Amino acid swaps in a minibinder designed against calcium and integrin-binding family member 2

The target was mouse calcium and integrin-binding family member 2.

Target sequence: MGNKQTIFTEEQLDNYQDCTFFNKKDILKLHARFYELAPNLVPMDYRKSPIVHVPMSLIIQMPELRENPFKERIVEAFSEDGEGNLTFNDFVDMFSVLCESAPRELKANYAFKIYDFNTDNFICKEDLEMTLARLTKSELEEDEVVLVCDKVIEEADLDGDGKLGFADFEDMIAKAPDFLSTFHIRI

Starting binder sequence: SRRERRKKLAEKYSLLQLIVLALFAQLDLASTIPNGEEIDENGAFGIRLSIAKAIDDDVEFDIGDDNVEEIEETFRKATVKLFRAYLSVL

Folding the sequences together gives this model.
């Protein structure tokens, strides 16, 4: 762990604390982890606010993500460039939203984004089919997939339009609030 | 009975909630085991584990194995059984 004054200015560390759920020690730890992913790309010194992208192929190898069937979708959801390449700010935001102390509403927003494969701001039947394929490695038969997707929409589609808007999604998730508050990544 | 346990589960959780739970249970597991921490029974992974055991009495995990890959594969198989159990009581 480098000296905080040689990696970030005190103002930078204060800003990260104000904008995330992390303390200064956490920010330094995340920098060290980001550097270790791509030491030839990521500078040790961030005092000049360098903009460096680490490719998704390296991010998804992290222990926190490697075995997650949605690892690419998670990384893409936090990527400012939309290509799954993360700046340090994107990397910090990913851990901050997914950490224990982040509110459930924020986590629900990103869960919705992760499942919205075609990025049209709805979770349609096609998105659900893709979700089930990842969750089960396509072990469900096609008729089983159709039945599960139909039931999901039946349960959650308040507007009756055959797809889930964010309001439909959030309303269903809020009905079981206790277990969403414990969803997290730790650093 | 097994059918009664499945009906109670379907009344308590919607399929959408179970799908979102699967996303976060893997994050919880992957953060917990490598850090040597205990599984929180009220966390996302703990809840997923209790659901898996309610569906299939034979579900066992060696939590102290530190093998996230093997545990996730077992949960994937349990997830298939979960969806099929839901369909059987509809």
């Amino acid at each position: 762990m480098g000296n905080k004054q040689t990696i970030f200015t005190e103002e930078q560390l204060d800003n990260y604390q104000d904008c995330t759920f992390f303390n200064k020690k956490d920010i330094l730890k995340l920098h060290a982890r980001f550097y270790e992913l791509a030491p030839n790309l990521v500078p040790m010194d961030y005092r000049k606010s360098p903009i460096v992208h680490v490719p998704m192929s390296l991010i998804i190898q992290m222990p926190e993500l490697r075995e997650n069937p949605f690892k690419e979708r998670i990384v893409e959801a936090f990527s400012e460039d939309g290509e799954g390449n993360l700046t340090f700010n994107d990397f910090v935001d990913m851990f901050s939203v997914l950490c224990e102390s982040a509110p459930r509403e924020l986590k629900a927003n990103y869960a919705f984004k992760i499942y919205d494969f075609n990025t049209d701001n709805f979770i349609c039947k096609e998105d659900l089919e893709m979700t089930l394929a990842r969750l089960t490695k396509s072990e469900l038969e096609e008729d089983e997939v159709v039945l599960v997707c139909d039931k999901v929409i039946e349960e959650a589609d308040l507007d009756g339009d055959g797809k889930l808007g964010f309001a439909d999604f959030e309303d269903m998730i809020a009905k079981a609030p206790d277990f969403l508050s414990t969803f997290h990544i730790r650093i | 009975s097994r059918r009664e346990r499945r009906k109670k589960l379907a009344e308590k959780y919607s399929l959408l909630q179970l799908i979102v739970l699967a996303l976060f249970a893997q994050l919880d597991l992957a953060s917990t085991i490598p850090n040597g921490e205990e599984i929180d029974e009220n966390g996302a992974f703990g809840i997923r584990l209790s659901i898996a055991k309610a569906i299939d009495d034979d579900v066992e995990f060696d939590i102290g194995d530190d093998n996230v890959e093997e545990i996730e594969e077992t949960f994937r198989k349990a997830t298939v059984k979960l969806f099929r159990a839901y369909l059987s009581v509809l």

All structures and effects were computed rather than measured, with each outcome drawn from a comparison of predicted interfaces.

(1) Q26Y and D65N together strengthened the modelled interaction, and this variant replaced the starting design as the baseline. In binder helix 2, Gln26 had rested against target Glu67 and Asn68, whereas Tyr26 met Pro69 of the same loop, plausibly a favorable pairing of rings. Binder position 65 made no lasting contact before or after, although neither swap was tested alone.

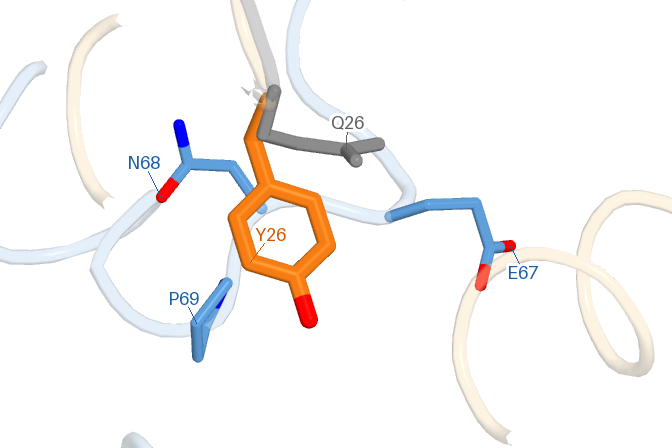
Q26Y is shown near target Glu67, Asn68 and Pro69, with the old side chain gray, the new one orange and target residues blue. These views use one predicted model apiece and draw its polar contacts as dashes; the text follows the consensus of the predictions, so the two can differ.

(2) The variant with D28Y and V68E ranked far lower than the baseline. Binder Tyr28 reached target His184, where aspartate had lacked a stable partner. In helix 4, Glu68 formed a salt bridge with target Arg66 but lay near the like charge of Glu67. These mostly added contacts did not explain so large a decline.

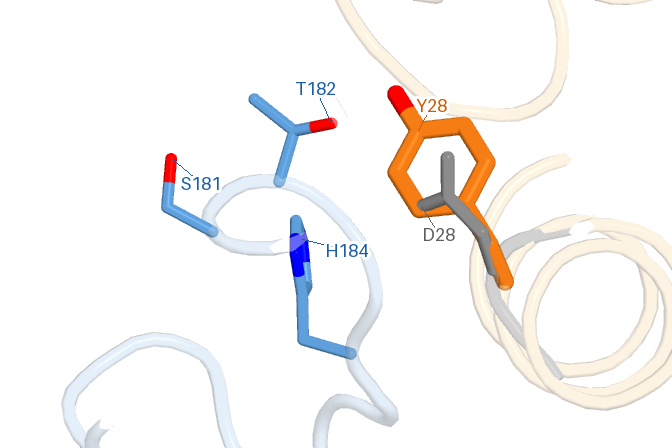
D28Y is shown with target Ser181, Thr182 and His184.

(3) A22F, S31Q, P34I and V68E were expected to enhance affinity and were carried forward. Binder Ser31 had only grazed target His184, while the longer Gln31 lay against Ile185 and Arg186 and hydrogen-bonded to the latter's backbone. Ile34 added contact with target Pro63 and Glu64, and removing proline may have steadied helix 2. Phe22 retained alanine's contact with target Leu135, and Glu68 again paired with target Arg66. No single swap could be credited.

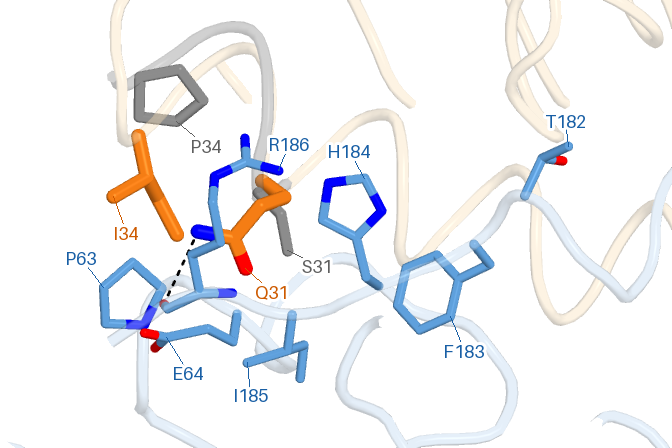
S31Q and P34I are shown with target Pro63, Glu64 and Thr182 through Arg186.

(4) With F24E and E69H, the modelled interaction became weaker. Binder Phe24 had sat among target Lys107, Ala111, Leu180 and Phe183. Glutamate lost the first two and hydrogen-bonded to the target backbone from Leu180 to Phe183. Binder His69 replaced a likely repulsion from target Glu67 with a hydrogen bond. The polar gains apparently failed to compensate for the lost aromatic packing.

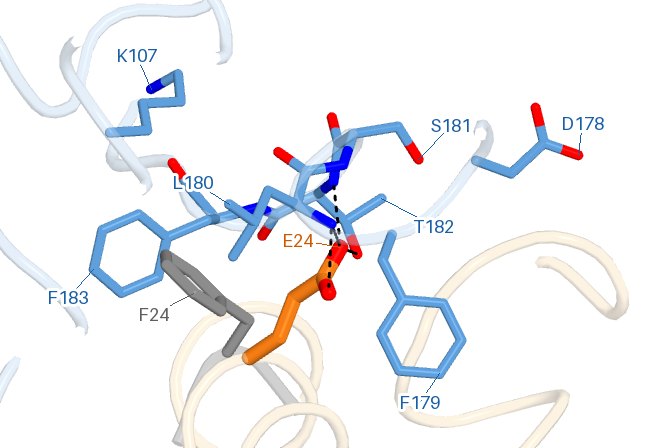
F24E is shown with target Lys107 and Asp178 through Phe183.

(5) R6Y and E72F gave a variant that ranked higher and became the baseline. Binder position 6 remained without a regular partner. Position 72, in helix 4, touched target Glu67 before and after, so phenylalanine may have helped by preserving contact while removing a negative charge beside an acidic residue. Nearby, binder Arg76 gained a hydrogen bond to the backbone of target Thr136.

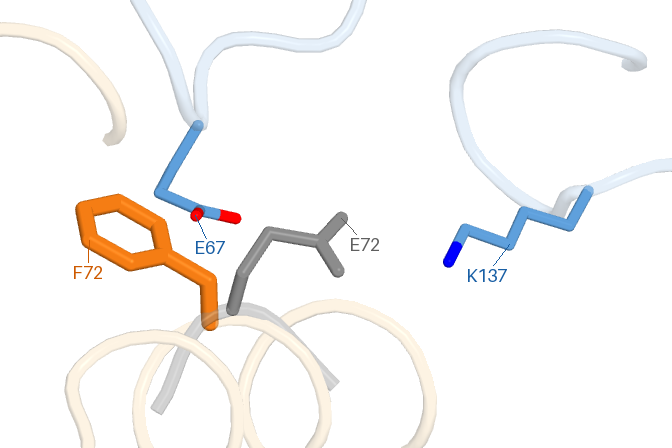
E72F is shown with target Glu67 and Lys137.

(6) V20A, A44H, F72R and F83I were expected to reduce affinity greatly. Binder Val20 had contacted target Phe169, Ile173 and Phe179, but alanine scarcely reached the target. Binder Phe83 had spanned target Leu132, Leu135, Thr136, Leu140 and Val148, of which isoleucine kept only Leu140. His44 met target Ser181 and His184, and Arg72 shifted to target Pro69. Thinner packing in both hydrophobic patches was a likely cause.

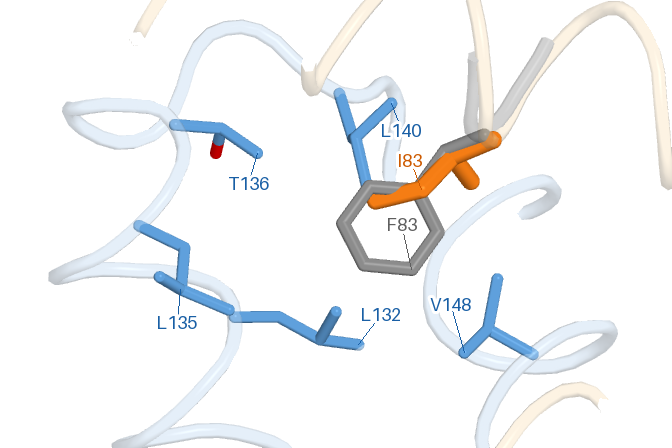
F83I is shown with target Leu132, Leu135, Thr136, Leu140 and Val148.

(7) Combining Y26L, Q31S, A78S and Y86K made the modelled interaction much weaker. Binder Leu26 still touched target Pro69 and added Phe70, but Ser31 left target Ile185 and Arg186 for Leu98 and Cys99. Neither Ser78 nor Lys86 engaged the target consistently. Unchanged binder residues also lost partners, including Ile19 with target Leu135, suggesting a broader shift in how the binder sat.

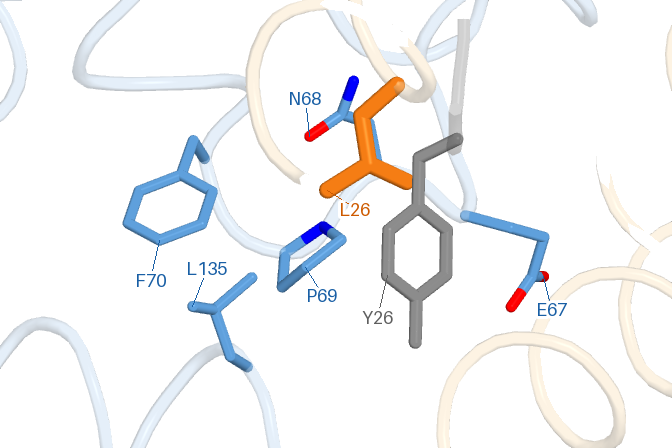
Y26L is shown with target Glu67 through Phe70 and Leu135.

(8) Q31W and I34Y left the ranking essentially unchanged and were not retained. Binder Trp31 kept glutamine's contacts and added target Glu64, Phe95 and Ile187. Tyr34 kept those of isoleucine and hydrogen-bonded to target Arg33. The wider reach of these aromatic side chains brought no evident benefit, perhaps because contacts elsewhere were lost.

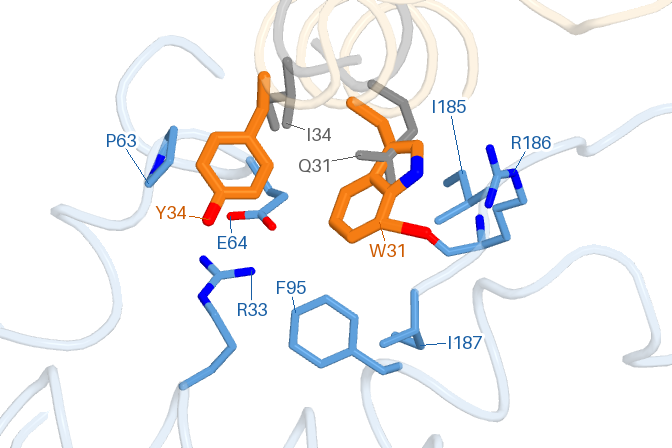
Q31W and I34Y are shown with target Arg33, Pro63, Glu64, Phe95 and Ile185 through Ile187.

(9) Y26N and E68V were expected to leave affinity about the same, and the baseline was kept. Binder Asn26 exchanged tyrosine's contact with target Pro69 for a hydrogen bond to Asn68, while Val68 gave up the salt bridge to target Arg66. Unless the swaps offset each other, neither the ring nor the salt bridge appeared essential.

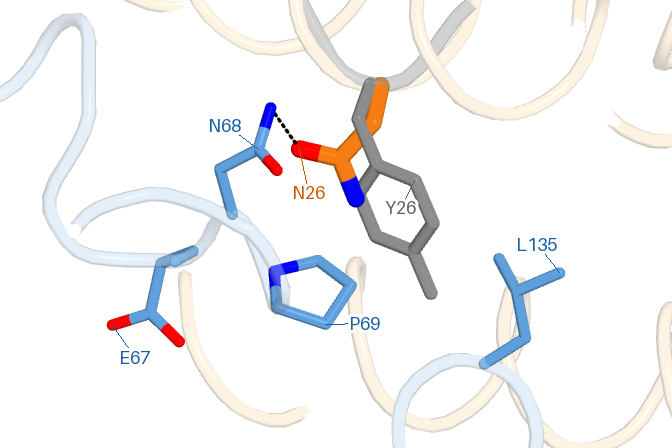
Y26N is shown with target Glu67, Asn68, Pro69 and Leu135.

(10) The variant carrying I19H, F24A, F72R and L87K ranked much lower. Binder His19 preserved isoleucine's contacts but placed a polar ring against target Tyr115 and Leu135. Of phenylalanine's partners, Ala24 kept only target Phe183. Arg72 formed a salt bridge with target Glu67, and Lys87 paired with target Asp143 and Glu144 while losing Val148. Charge pairing seemed a poor substitute for hydrophobic contact.

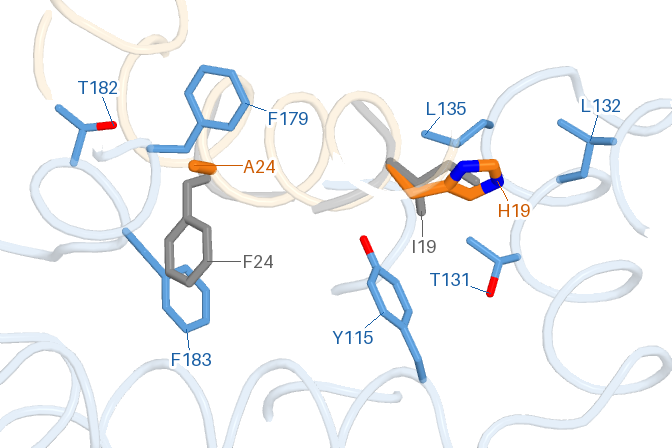
I19H and F24A are shown with target residues including Tyr115, Thr131, Leu135 and Phe183.

(11) R84K and L87V weakened the modelled interaction slightly. Binder Lys84 maintained the salt bridge to target Glu144 but lost arginine's hydrogen bond to the backbone of Glu139. The shorter Val87 only brushed target Glu144, Leu147 and Val148, which leucine had packed against. Both swaps conserved side-chain character, which may explain the small cost.

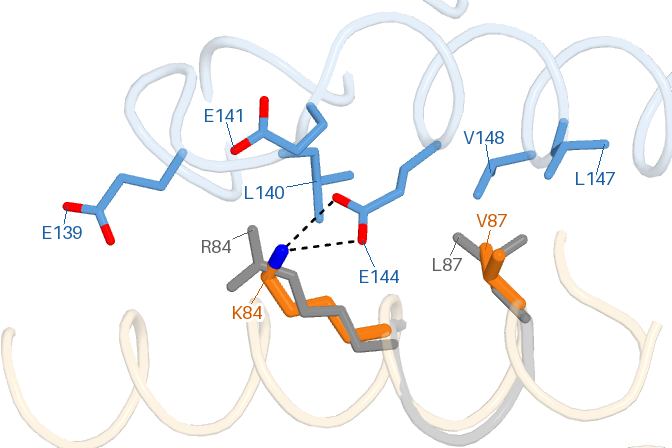
R84K and L87V are shown with target Glu139 through Glu141, Glu144, Leu147 and Val148.

(12) For Q17R, L23V, A30N and R76W, a large reduction in affinity was expected. Shortening binder Leu23 removed contact with target Ile74 and Ala111. Trp76 lost arginine's salt bridge to target Glu139 and its hydrogen bond to the Thr136 backbone. These losses probably outweighed a new salt bridge from Arg17 to target Asp178 and hydrogen bonds from Asn30 to the target backbone at Pro63 and Glu64.

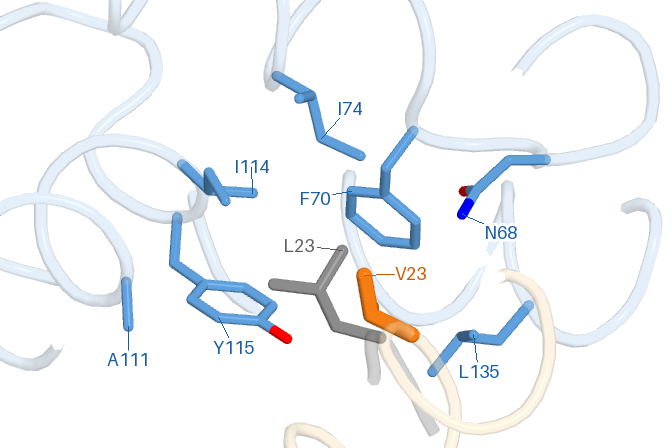
L23V is shown with target residues including Phe70, Ile74, Ala111 and Tyr115.

(13) I19D, V20F, R76Q and L87N produced a far lower-ranking variant. Binder Asp19 kept its backbone hydrogen bond to target Tyr115 but lost isoleucine's packing there and on Leu135. Phe20 gained target Ala111 and Phe183 while leaving Phe179. Gln76 lacked the salt bridge to target Glu139, and Asn87 no longer reached target Val148. A charge in nonpolar surroundings at binder position 19 and crowding at 20 were both possible contributors.

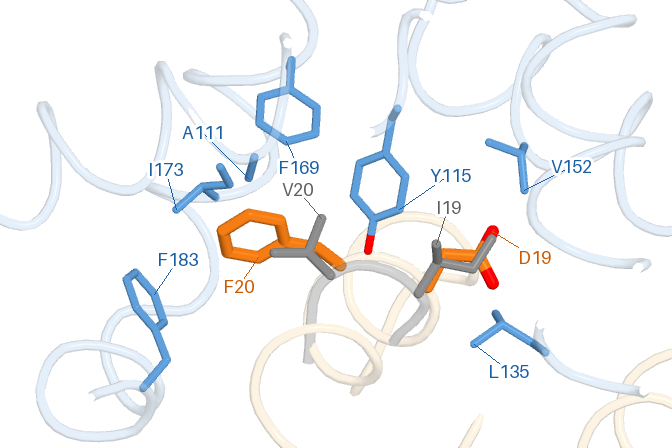
V20F and I19D are shown with target residues including Ala111, Tyr115, Leu135, Phe169, Ile173 and Phe183.

(14) After F24W, Y26P, N42G and A78L, the modelled interaction was weaker. Binder Trp24 occupied much the same site as phenylalanine, exchanging target Leu180 for Leu98. Pro26 made only marginal contact with target Asn68 and Pro69 and, lacking an amide hydrogen, may have disturbed helix 2. The Gly42 backbone hydrogen-bonded to target Ser181, and position 78 still had no stable partner. The individual effects could not be separated.

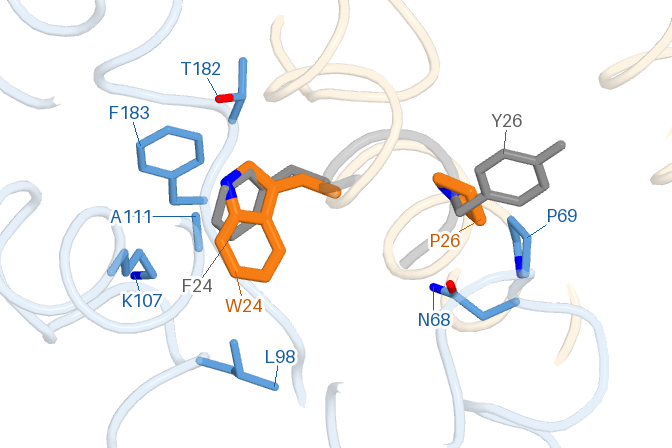
F24W and Y26P are shown with target Asn68, Pro69, Leu98, Lys107, Ala111, Thr182 and Phe183.

Variant 5 was the best design overall, carrying R6Y, A22F, Q26Y, S31Q, P34I, D65N, V68E and E72F. It ranked far higher than the starting design, and its interface was predicted with confidence.

Final binder sequence: SRRERYKKLAEKYSLLQLIVLFLFAYLDLAQTIINGEEIDENGAFGIRLSIAKAIDDDVEFDIGNDNEEEIFETFRKATVKLFRAYLSVL

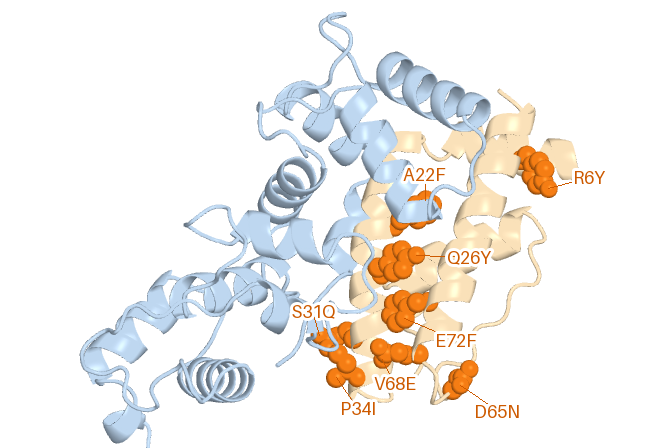
The final complex is shown with the target pale blue, the binder pale orange and side chains that differ from the start as orange spheres.

Overall, the predictions favored a hydrophobic face on binder helix 2, with Leu15, Leu16, Ile19, Val20, Leu23, Phe24 and Leu27 covering the target surface around Ala111, Tyr115, Phe169 and Phe183. On helix 4, they favored large nonpolar residues, Phe83 and Leu87, near target Val148, with Arg76 and Arg84 pairing with target Glu139 and Glu144 and bonding to the neighboring backbone. Gains came with swaps around this core, including Gln31 against the target's C-terminal tail, nonpolar Ile34 beside target Pro63 and uncharged Phe72 beside target Glu67. Binder positions 26, 31, 34 and 68 tolerated some alternatives. Although swaps were always made in groups, the predictions argued against shrinking the core residues or making them polar, even in return for new salt bridges, and against replacing Arg76 or placing proline within helix 2.